A tryptophan marks the edge strand of this target, a bacterial RelE-family toxin from a toxin-antitoxin system. An 81-residue minibinder pairs a short strand with that edge and lays its first helix against a neighboring target helix.

Target sequence: MQYPDAEQPLKAWVDEAKNAQWRSPHDIKEKYKNASILKNNRVVFNIKGNEYRLIVSIFYPAGWLYIKFIGTHKQYDTIDANIIELKEFKK

Starting binder: MEIIMDEKKPPNKEFVIVLIKVLLNEAVDSEDFMLLESIKNVMKYFSRKDKLEVLKSVYEDQKGSKNFDIYLEFYKEVMNQ

Here is the predicted structure of the unmutated complex.
């Protein structure tokens, strides 16, 4: 299994996200001060310090959080976080 | 928040496999059937080998758990894709 050191940090993030009621980017920045707020309701989370990046888009009215990207910080540097879709990383 | 896997074809399957393992365990534990459906949709694009890698790992976490029947139904559905 590749990236075994990502499993527990991802589990912690998932638990936090499932229990959260984020109504705006402000609510996210309150808990995740290092998160990056992007255009089009996108947020970049740091997973395991600076090692991994998780990009989501959020539909705040319904509380829906769509996974757009997961990868290393090096992989993140090769994509456009404002537009990437989960299926598009390998292109 | 409701976590949704909106994916037609996974681009970095090794990392997506780790994320899917985490989300599947959480979805079974919390009886989150919406999340189970979105994971199932992403796994349609997995090879049989990759499907089994995820399912075997989650089996080890779920055997003997209170929601093991939910996991087994998910297993059947994925392997019948």
């Amino acid at each position: 299994m590749q990236y075994p050191d990502a499993e527990q940090p991802l589990k912690a993030w998932v638990d936090e996200a499932k229990n959260a009621q984020w109504r705006s980017p402000h609510d996210i920045k309150e808990k995740y001060k290092n998160a990056s707020i992007l255009k089009n309701n996108r947020v970049v989370f740091n997973i395991k310090g600076n090692e991994y990046r998780l990009i989501v888009s959020i539909f705040y009215p319904a509380g829906w959080l769509y996974i757009k990207f997961i990868g290393t910080h090096k992989q993140y540097d090769t994509i456009d976080a404002n537009i990437i879709e989960l299926k598009e990383f390998k292109k | 928040m409701e976590i949704i896997m909106d994916e037609k074809k996974p681009p970095n399957k090794e990392f997506v496999i780790v994320l899917i393992k985490v989300l599947l365990n959480e979805a079974v534990d919390s009886e989150d059937f919406m999340l189970l459906e979105s994971i199932k949709n992403v796994m349609k694009y997995f090879s049989r080998k990759d499907k089994l890698e995820v399912l075997k790992s989650v089996y080890e976490d779920q055997k003997g758990s209170k929601n093991f029947d939910i996991y087994l139904e998910f297993y059947k559905e994925v392997m019948n894709q």

All structures and binding outcomes here come from a prediction model, not from measurement. Substitutions are always in the binder, and each mutant is built on and compared with the running best, initially the starting design.

What does K8D+E14Y do to binding?

Result: Predicted binding is essentially unchanged, and neither substitution is kept. Binder Lys8 sits in a loop near the like-charged target Lys87, whereas Asp8 finds no lasting partner. In the first helix, Tyr14 rests against target Gln2 and Tyr3, just as the glutamate does.

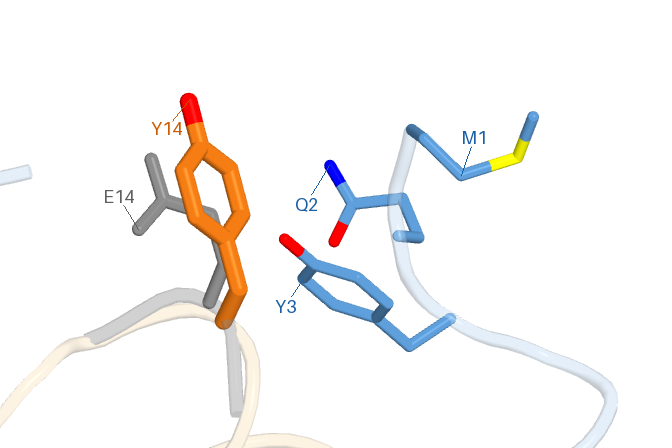
E14Y beside target Met1, Gln2 and Tyr3, with the old side chain in gray, the new one in orange and target residues in blue. Dashes in these pictures mark polar contacts in a single prediction; some don't hold up in repeat predictions, and the text doesn't count them.

How does L35I, in the binder's second helix, fare?

Result: It is predicted to weaken binding and is dropped. Binder Leu35 only grazes target Lys18, and the mutant cannot be placed reliably on the target. So marginal a contact explains little, though isoleucine's branch near the backbone may suit the helix less well.

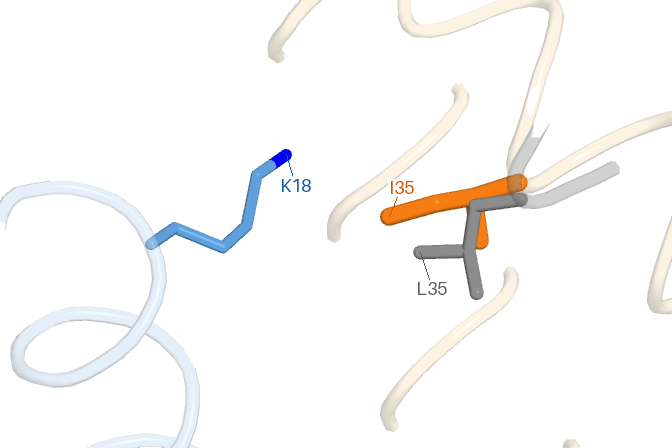
L35I shown with target Lys18.

What happens with M1E+F15H?

Result: The pair gives a predicted loss and is set aside. Binder Met1 nestles among target Ala17, Ala20, Trp22, Gly63 and Leu65, while binder Phe15 lies against target Tyr3, Ala6, Tyr52, Ile70 and Gly71. The mutant's position is uncertain. Polar side chains plausibly fit these largely nonpolar patches poorly, but either substitution could be responsible.

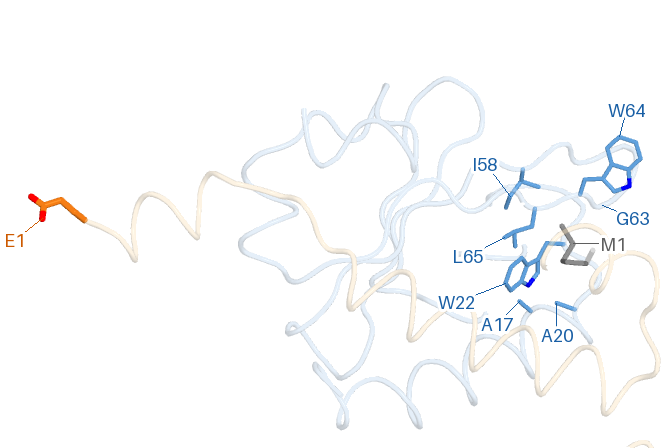
M1E laid onto the earlier design's pose, with target Ala17, Ala20, Trp22 and Leu65 among the residues drawn.

Does K21T, in the first helix, change the prediction?

Result: Yes, predicted binding is reduced, so lysine stays. Binder Lys21 touches target Met1 and forms a salt bridge with target Glu7. No dependable arrangement emerges for the mutant, but a short, neutral threonine cannot supply that charge pair, which is a likely reason.

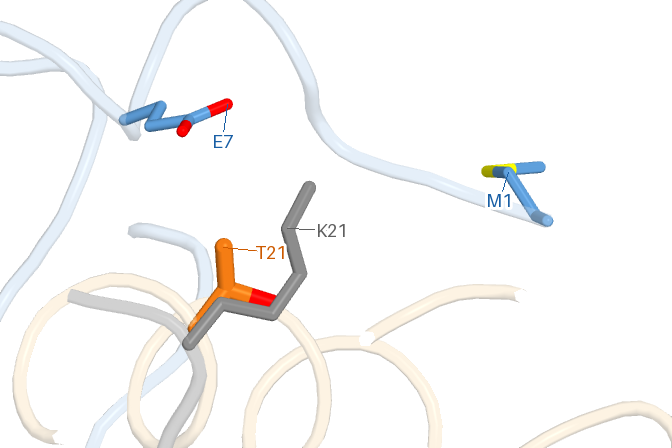
K21T near target Met1 and Glu7.

What is the effect of M5F+E7D?

Result: The pair is predicted to be harmless but no help, and is not kept. Binder Phe5 retains methionine's contact with target Ile67 and adds Leu86. Binder Glu7 has no steady partner, whereas Asp7 touches target Glu85 and Leu86 and hydrogen-bonds to the latter's backbone. Binder Asp6 also gains a salt bridge to target Lys68. Repulsion between Asp7 and target Glu85 may offset these additions.

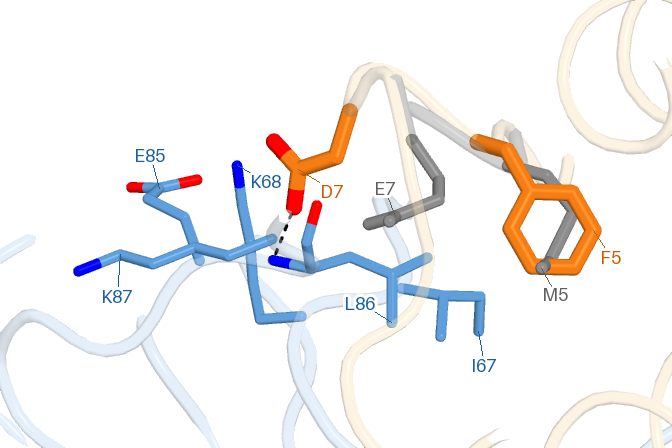
M5F and E7D with target Ile67, Lys68, Glu85, Leu86 and Lys87.

How does an aromatic ring in the second helix, L35F, compare?

Result: It is disfavored by the calculation, and the starting design remains the running best. Leucine's glancing contact with target Lys18 gives way to a complex too uncertain to interpret. Since both isoleucine and phenylalanine lose here, leucine's shape may matter for the binder's own packing.

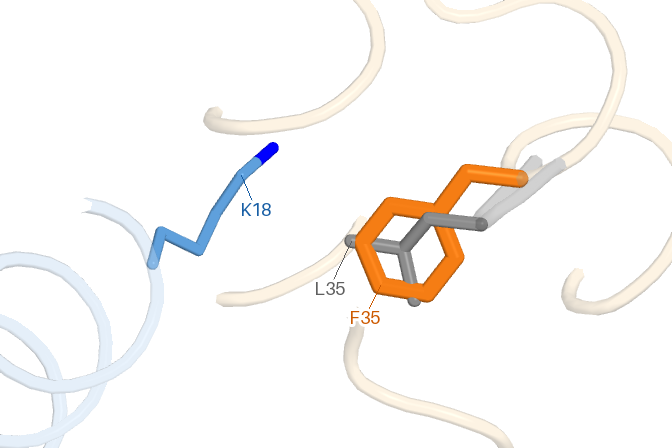
L35F shown with target Lys18.

What follows from I4L+E7M?

Result: A large predicted gain makes this mutant the running best. Binder Leu4 keeps the backbone hydrogen bonds to target Leu65 and Ile67 and the contact with Tyr66, but leaves Trp64. Binder Met7, replacing an unengaged glutamate, settles against target Ile67, Lys68 and Phe69.

Nearby, binder Asp6 adds a backbone hydrogen bond with target Ile67 and binder Ile3 reaches target Ala17, although binder Met5 loses target Ile67. Longer strand pairing and new nonpolar packing probably account for the gain, but neither substitution can be credited alone.

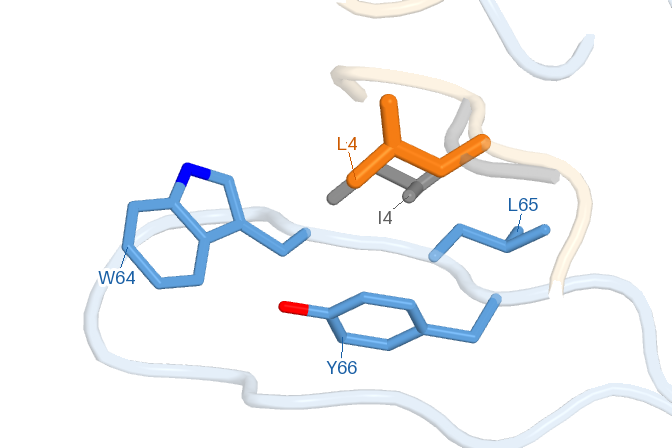
I4L alongside target Trp64, Leu65 and Tyr66.

Where does L4K+K8E leave the design?

Result: Predicted binding is sharply reduced, and the pair is discarded. Binder Lys4 preserves the backbone pairing and touches target Trp64 as well as Tyr66. Position 8 trades a faint contact with target Glu85 for one with Lys87. Binder Ile3, however, loses target Val14 and Ala17, and binder Asp6 loses target Tyr66. A charge at position 4 may unsettle the strand, though K8E could contribute.

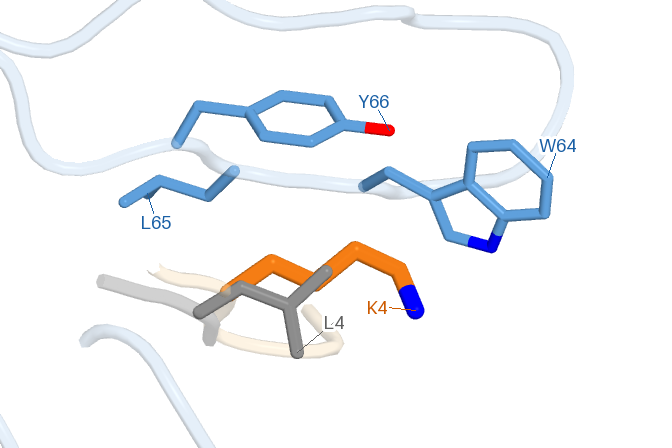
L4K alongside target Trp64, Leu65 and Tyr66.

What does V18S do in the first helix?

Result: It is predicted to weaken binding greatly, so valine stays. Binder Val18 fits among target Met1, Tyr3, Ala6 and Glu7, while serine reaches only Glu7. The hydrogen bond from binder Glu53 to the backbone of target Met1 also disappears. A small polar side chain likely leaves this spot underfilled.

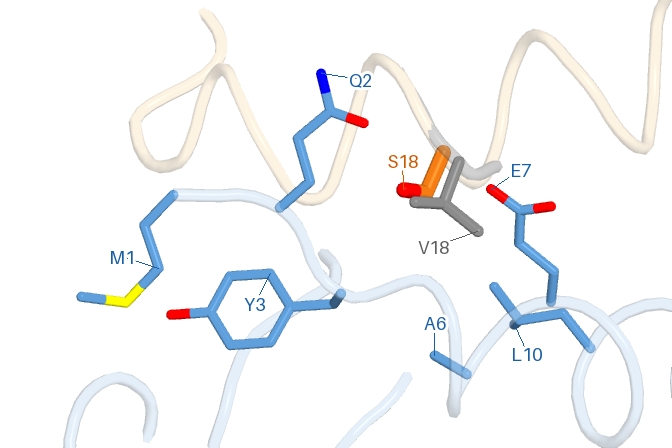
V18S among target Met1, Gln2, Tyr3, Ala6, Glu7 and Leu10.

How does the calculation treat F15N+E26R?

Result: The pair is strongly disfavored and is not carried forward. It removes the binder's ring from the patch around target Tyr52 and Ile70, and reverses the charge of binder Glu26, which pairs with target Lys18 while lying near Asp15. Lost packing and a lost salt bridge are both plausible causes, but the mutant has no trustworthy placement to inspect.

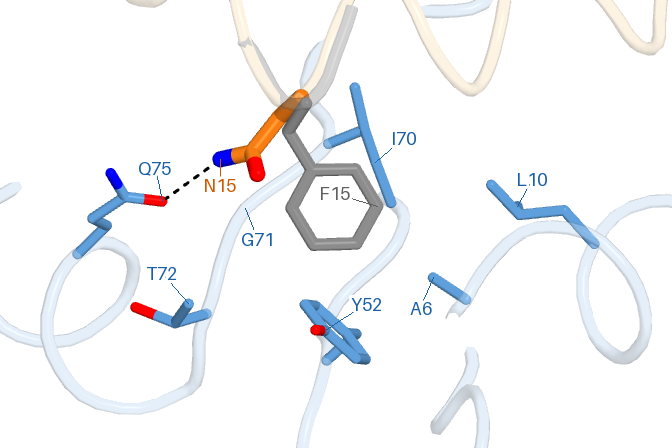
F15N with target Ala6, Leu10, Tyr52, Ile70, Gly71, Thr72 and Gln75.

What comes of two valines in the first helix, E14V+S30V?

Result: They bring a large predicted loss and are dropped. Binder Val14 still meets target Gln2 and Tyr3, but Val30 merely brushes target Lys18, to which Ser30 hydrogen-bonds. Binder Asp6 also loses its backbone bond with target Ile67, despite added packing by binder Leu4 and Met5. The missing bonds may be responsible, as may valine's modest preference for helices.

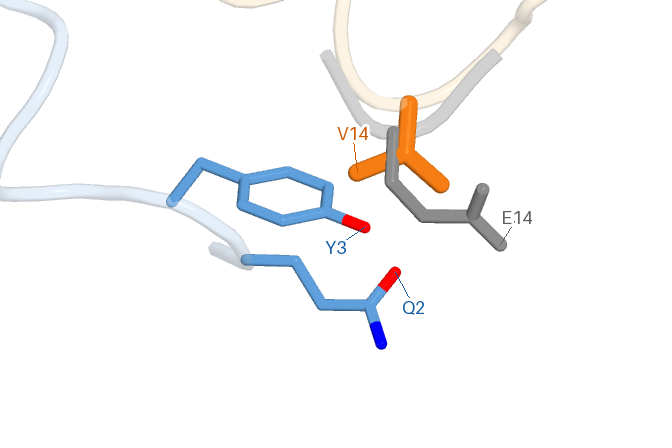
E14V beside target Gln2 and Tyr3.

Which way does M7R+K21Y move the prediction?

Result: The pair is predicted to be very harmful, and the running best stands. Binder Met7 lies across target Ile67, Lys68 and Phe69, and binder Lys21 pairs with target Glu7. The new contacts cannot be read with confidence. Tyrosine, like threonine before it, lacks the positive charge, but arginine at position 7 may also disturb nonpolar packing.

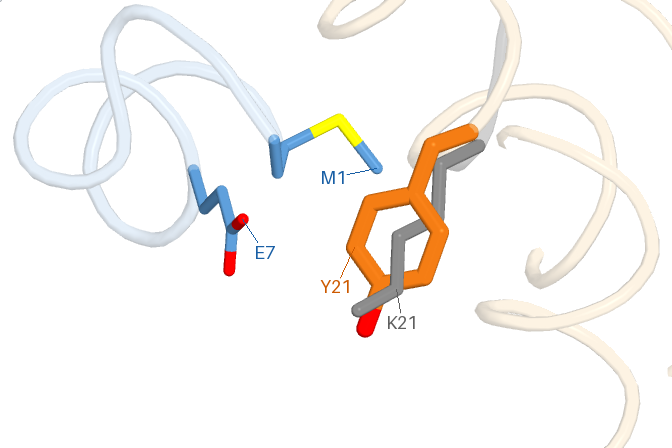
K21Y near target Met1 and Glu7.

What is the outcome of E2Q+V16T?

Result: Predicted binding is improved, and this mutant becomes the running best. Binder Gln2 keeps glutamate's backbone bonds to target Gly63 and Leu65 and its contact with Trp64. Binder Thr16, like valine, only skims target Ile70. Target Met1 gains a contact with binder Val54 and loses its hydrogen bond with binder Glu53. These small shifts do not clearly explain the gain.

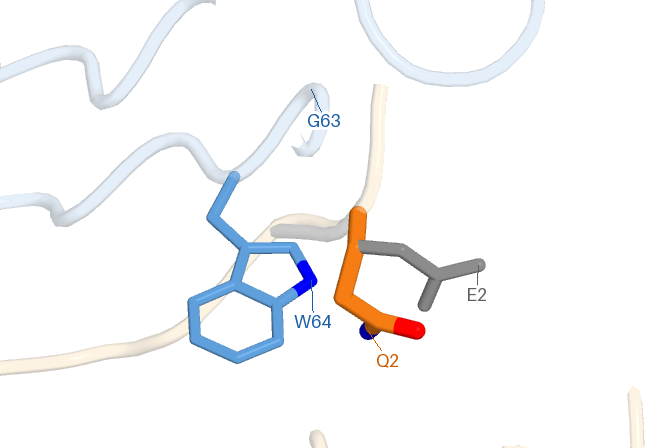
E2Q next to target Gly63 and Trp64.

Does Y45R, in the second helix, make a difference?

Result: It is predicted to strengthen binding and joins the running best. Neither tyrosine nor arginine holds a contact with the target. Elsewhere, binder Lys8 and Lys9 gain backbone hydrogen bonds to target Glu85, while binder Val18 loses target Ala6. The effect is presumably indirect, perhaps through the binder's fold or overall charge.

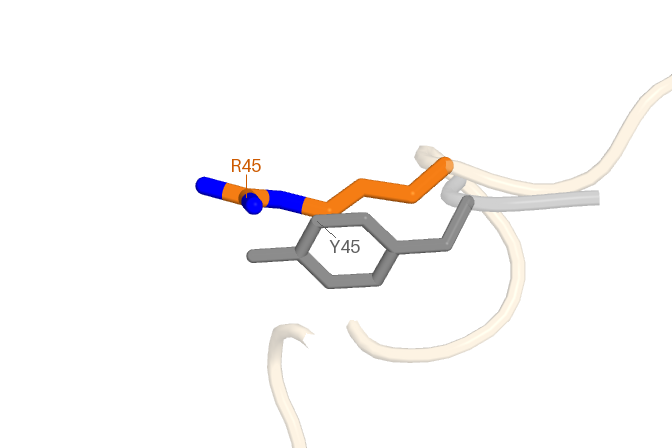
Y45R, with no target residue close enough to be drawn.

How do the aromatic substitutions E14F+E53W fare?

Result: The calculation strongly disfavors them, and neither is kept. Binder Phe14 retains the contacts with target Gln2 and Tyr3, but Trp53, in the third helix, gives up glutamate's contact with target Met1. Binder Ile17, Lys21 and Val54 lose that methionine too. Because tyrosine at position 14 is tolerated in an earlier pair, the bulky tryptophan is the likelier cause, though it is not tested alone.

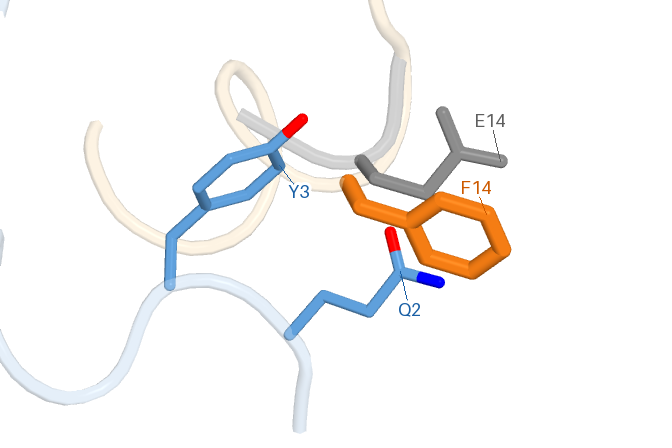
E14F beside target Gln2 and Tyr3.

What does L4I+P10T do?

Result: It is predicted to be harmful and is left behind. Binder Ile4 regains target Trp64 with the strand pairing intact, while Thr10 loses proline's light touch on target Glu85. Some contacts form elsewhere, but binder Lys8 and Lys9 lose their bonds to target Glu85, and binder Ile3 leaves target Ala17. A loop loosened by removing proline could matter as much as the strand substitution.

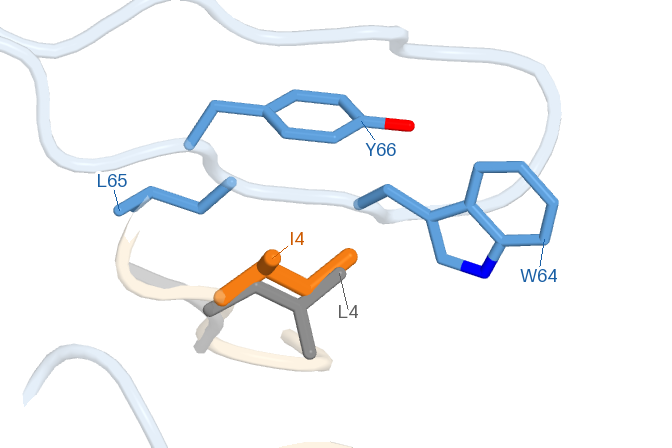
L4I alongside target Trp64, Leu65 and Tyr66.

How does F15L compare with the running best?

Result: Predicted binding is about the same, and phenylalanine is retained. Binder Leu15 still meets target Tyr3, Tyr52, Ile70 and Gly71. It loses target Ala6, which binder Val18 picks up. This suggests that the patch needs nonpolar bulk more than an aromatic ring.

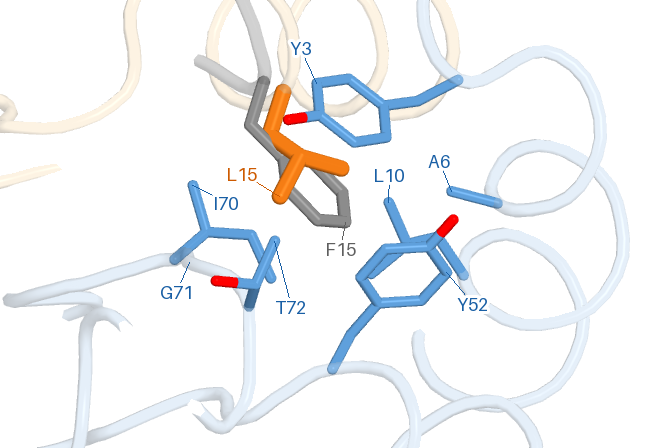
F15L among target Tyr3, Ala6, Leu10, Tyr52, Ile70, Gly71 and Thr72.

The best design overall carries E2Q+I4L+E7M+V16T+Y45R. It shows a large predicted gain over the start, and its interface is modelled with confidence.

Final binder: MQILMDMKKPPNKEFTIVLIKVLLNEAVDSEDFMLLESIKNVMKRFSRKDKLEVLKSVYEDQKGSKNFDIYLEFYKEVMNQ

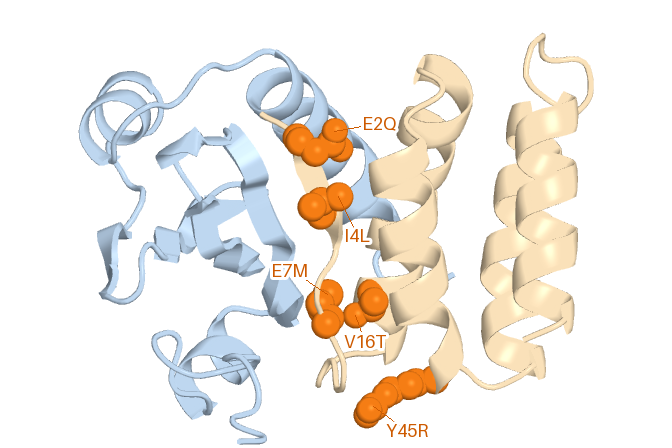
The whole final complex, with the target in pale blue, the binder in pale orange and the side chains that differ from the start as orange spheres.

Against this target, the predictions favor a binder strand whose positions 2, 4 and 6 pair with the backbone of target Gly63, Leu65 and Ile67. Nonpolar side chains accompany that pairing: binder Met1 near target Trp22, Leu4 on target Tyr66 and Met7 reaching target Phe69. The evidence for these comes from paired substitutions, and extra contact between position 4 and target Trp64 brings no evident benefit.

Along the binder's first helix, the predictions favor a sizeable hydrophobic residue at 15, either phenylalanine or leucine, and valine at 18. Polar partners complete that face, with binder Lys21 meeting target Glu7, and binder Glu26 and Ser30 meeting target Lys18. Outside the main contacts, binder Leu35 and Arg45 are preferred for reasons the interface does not reveal.

The calculations argue against small polar residues at the helix's packing positions, against removing its salt bridges and against other hydrophobic shapes tried at 35. Less certainly, since the substitutions come in pairs, they discourage charges at binder positions 1, 4 and 7, loss of Pro10 or Ser30, and bulk at 53 that could disrupt the packing around target Met1.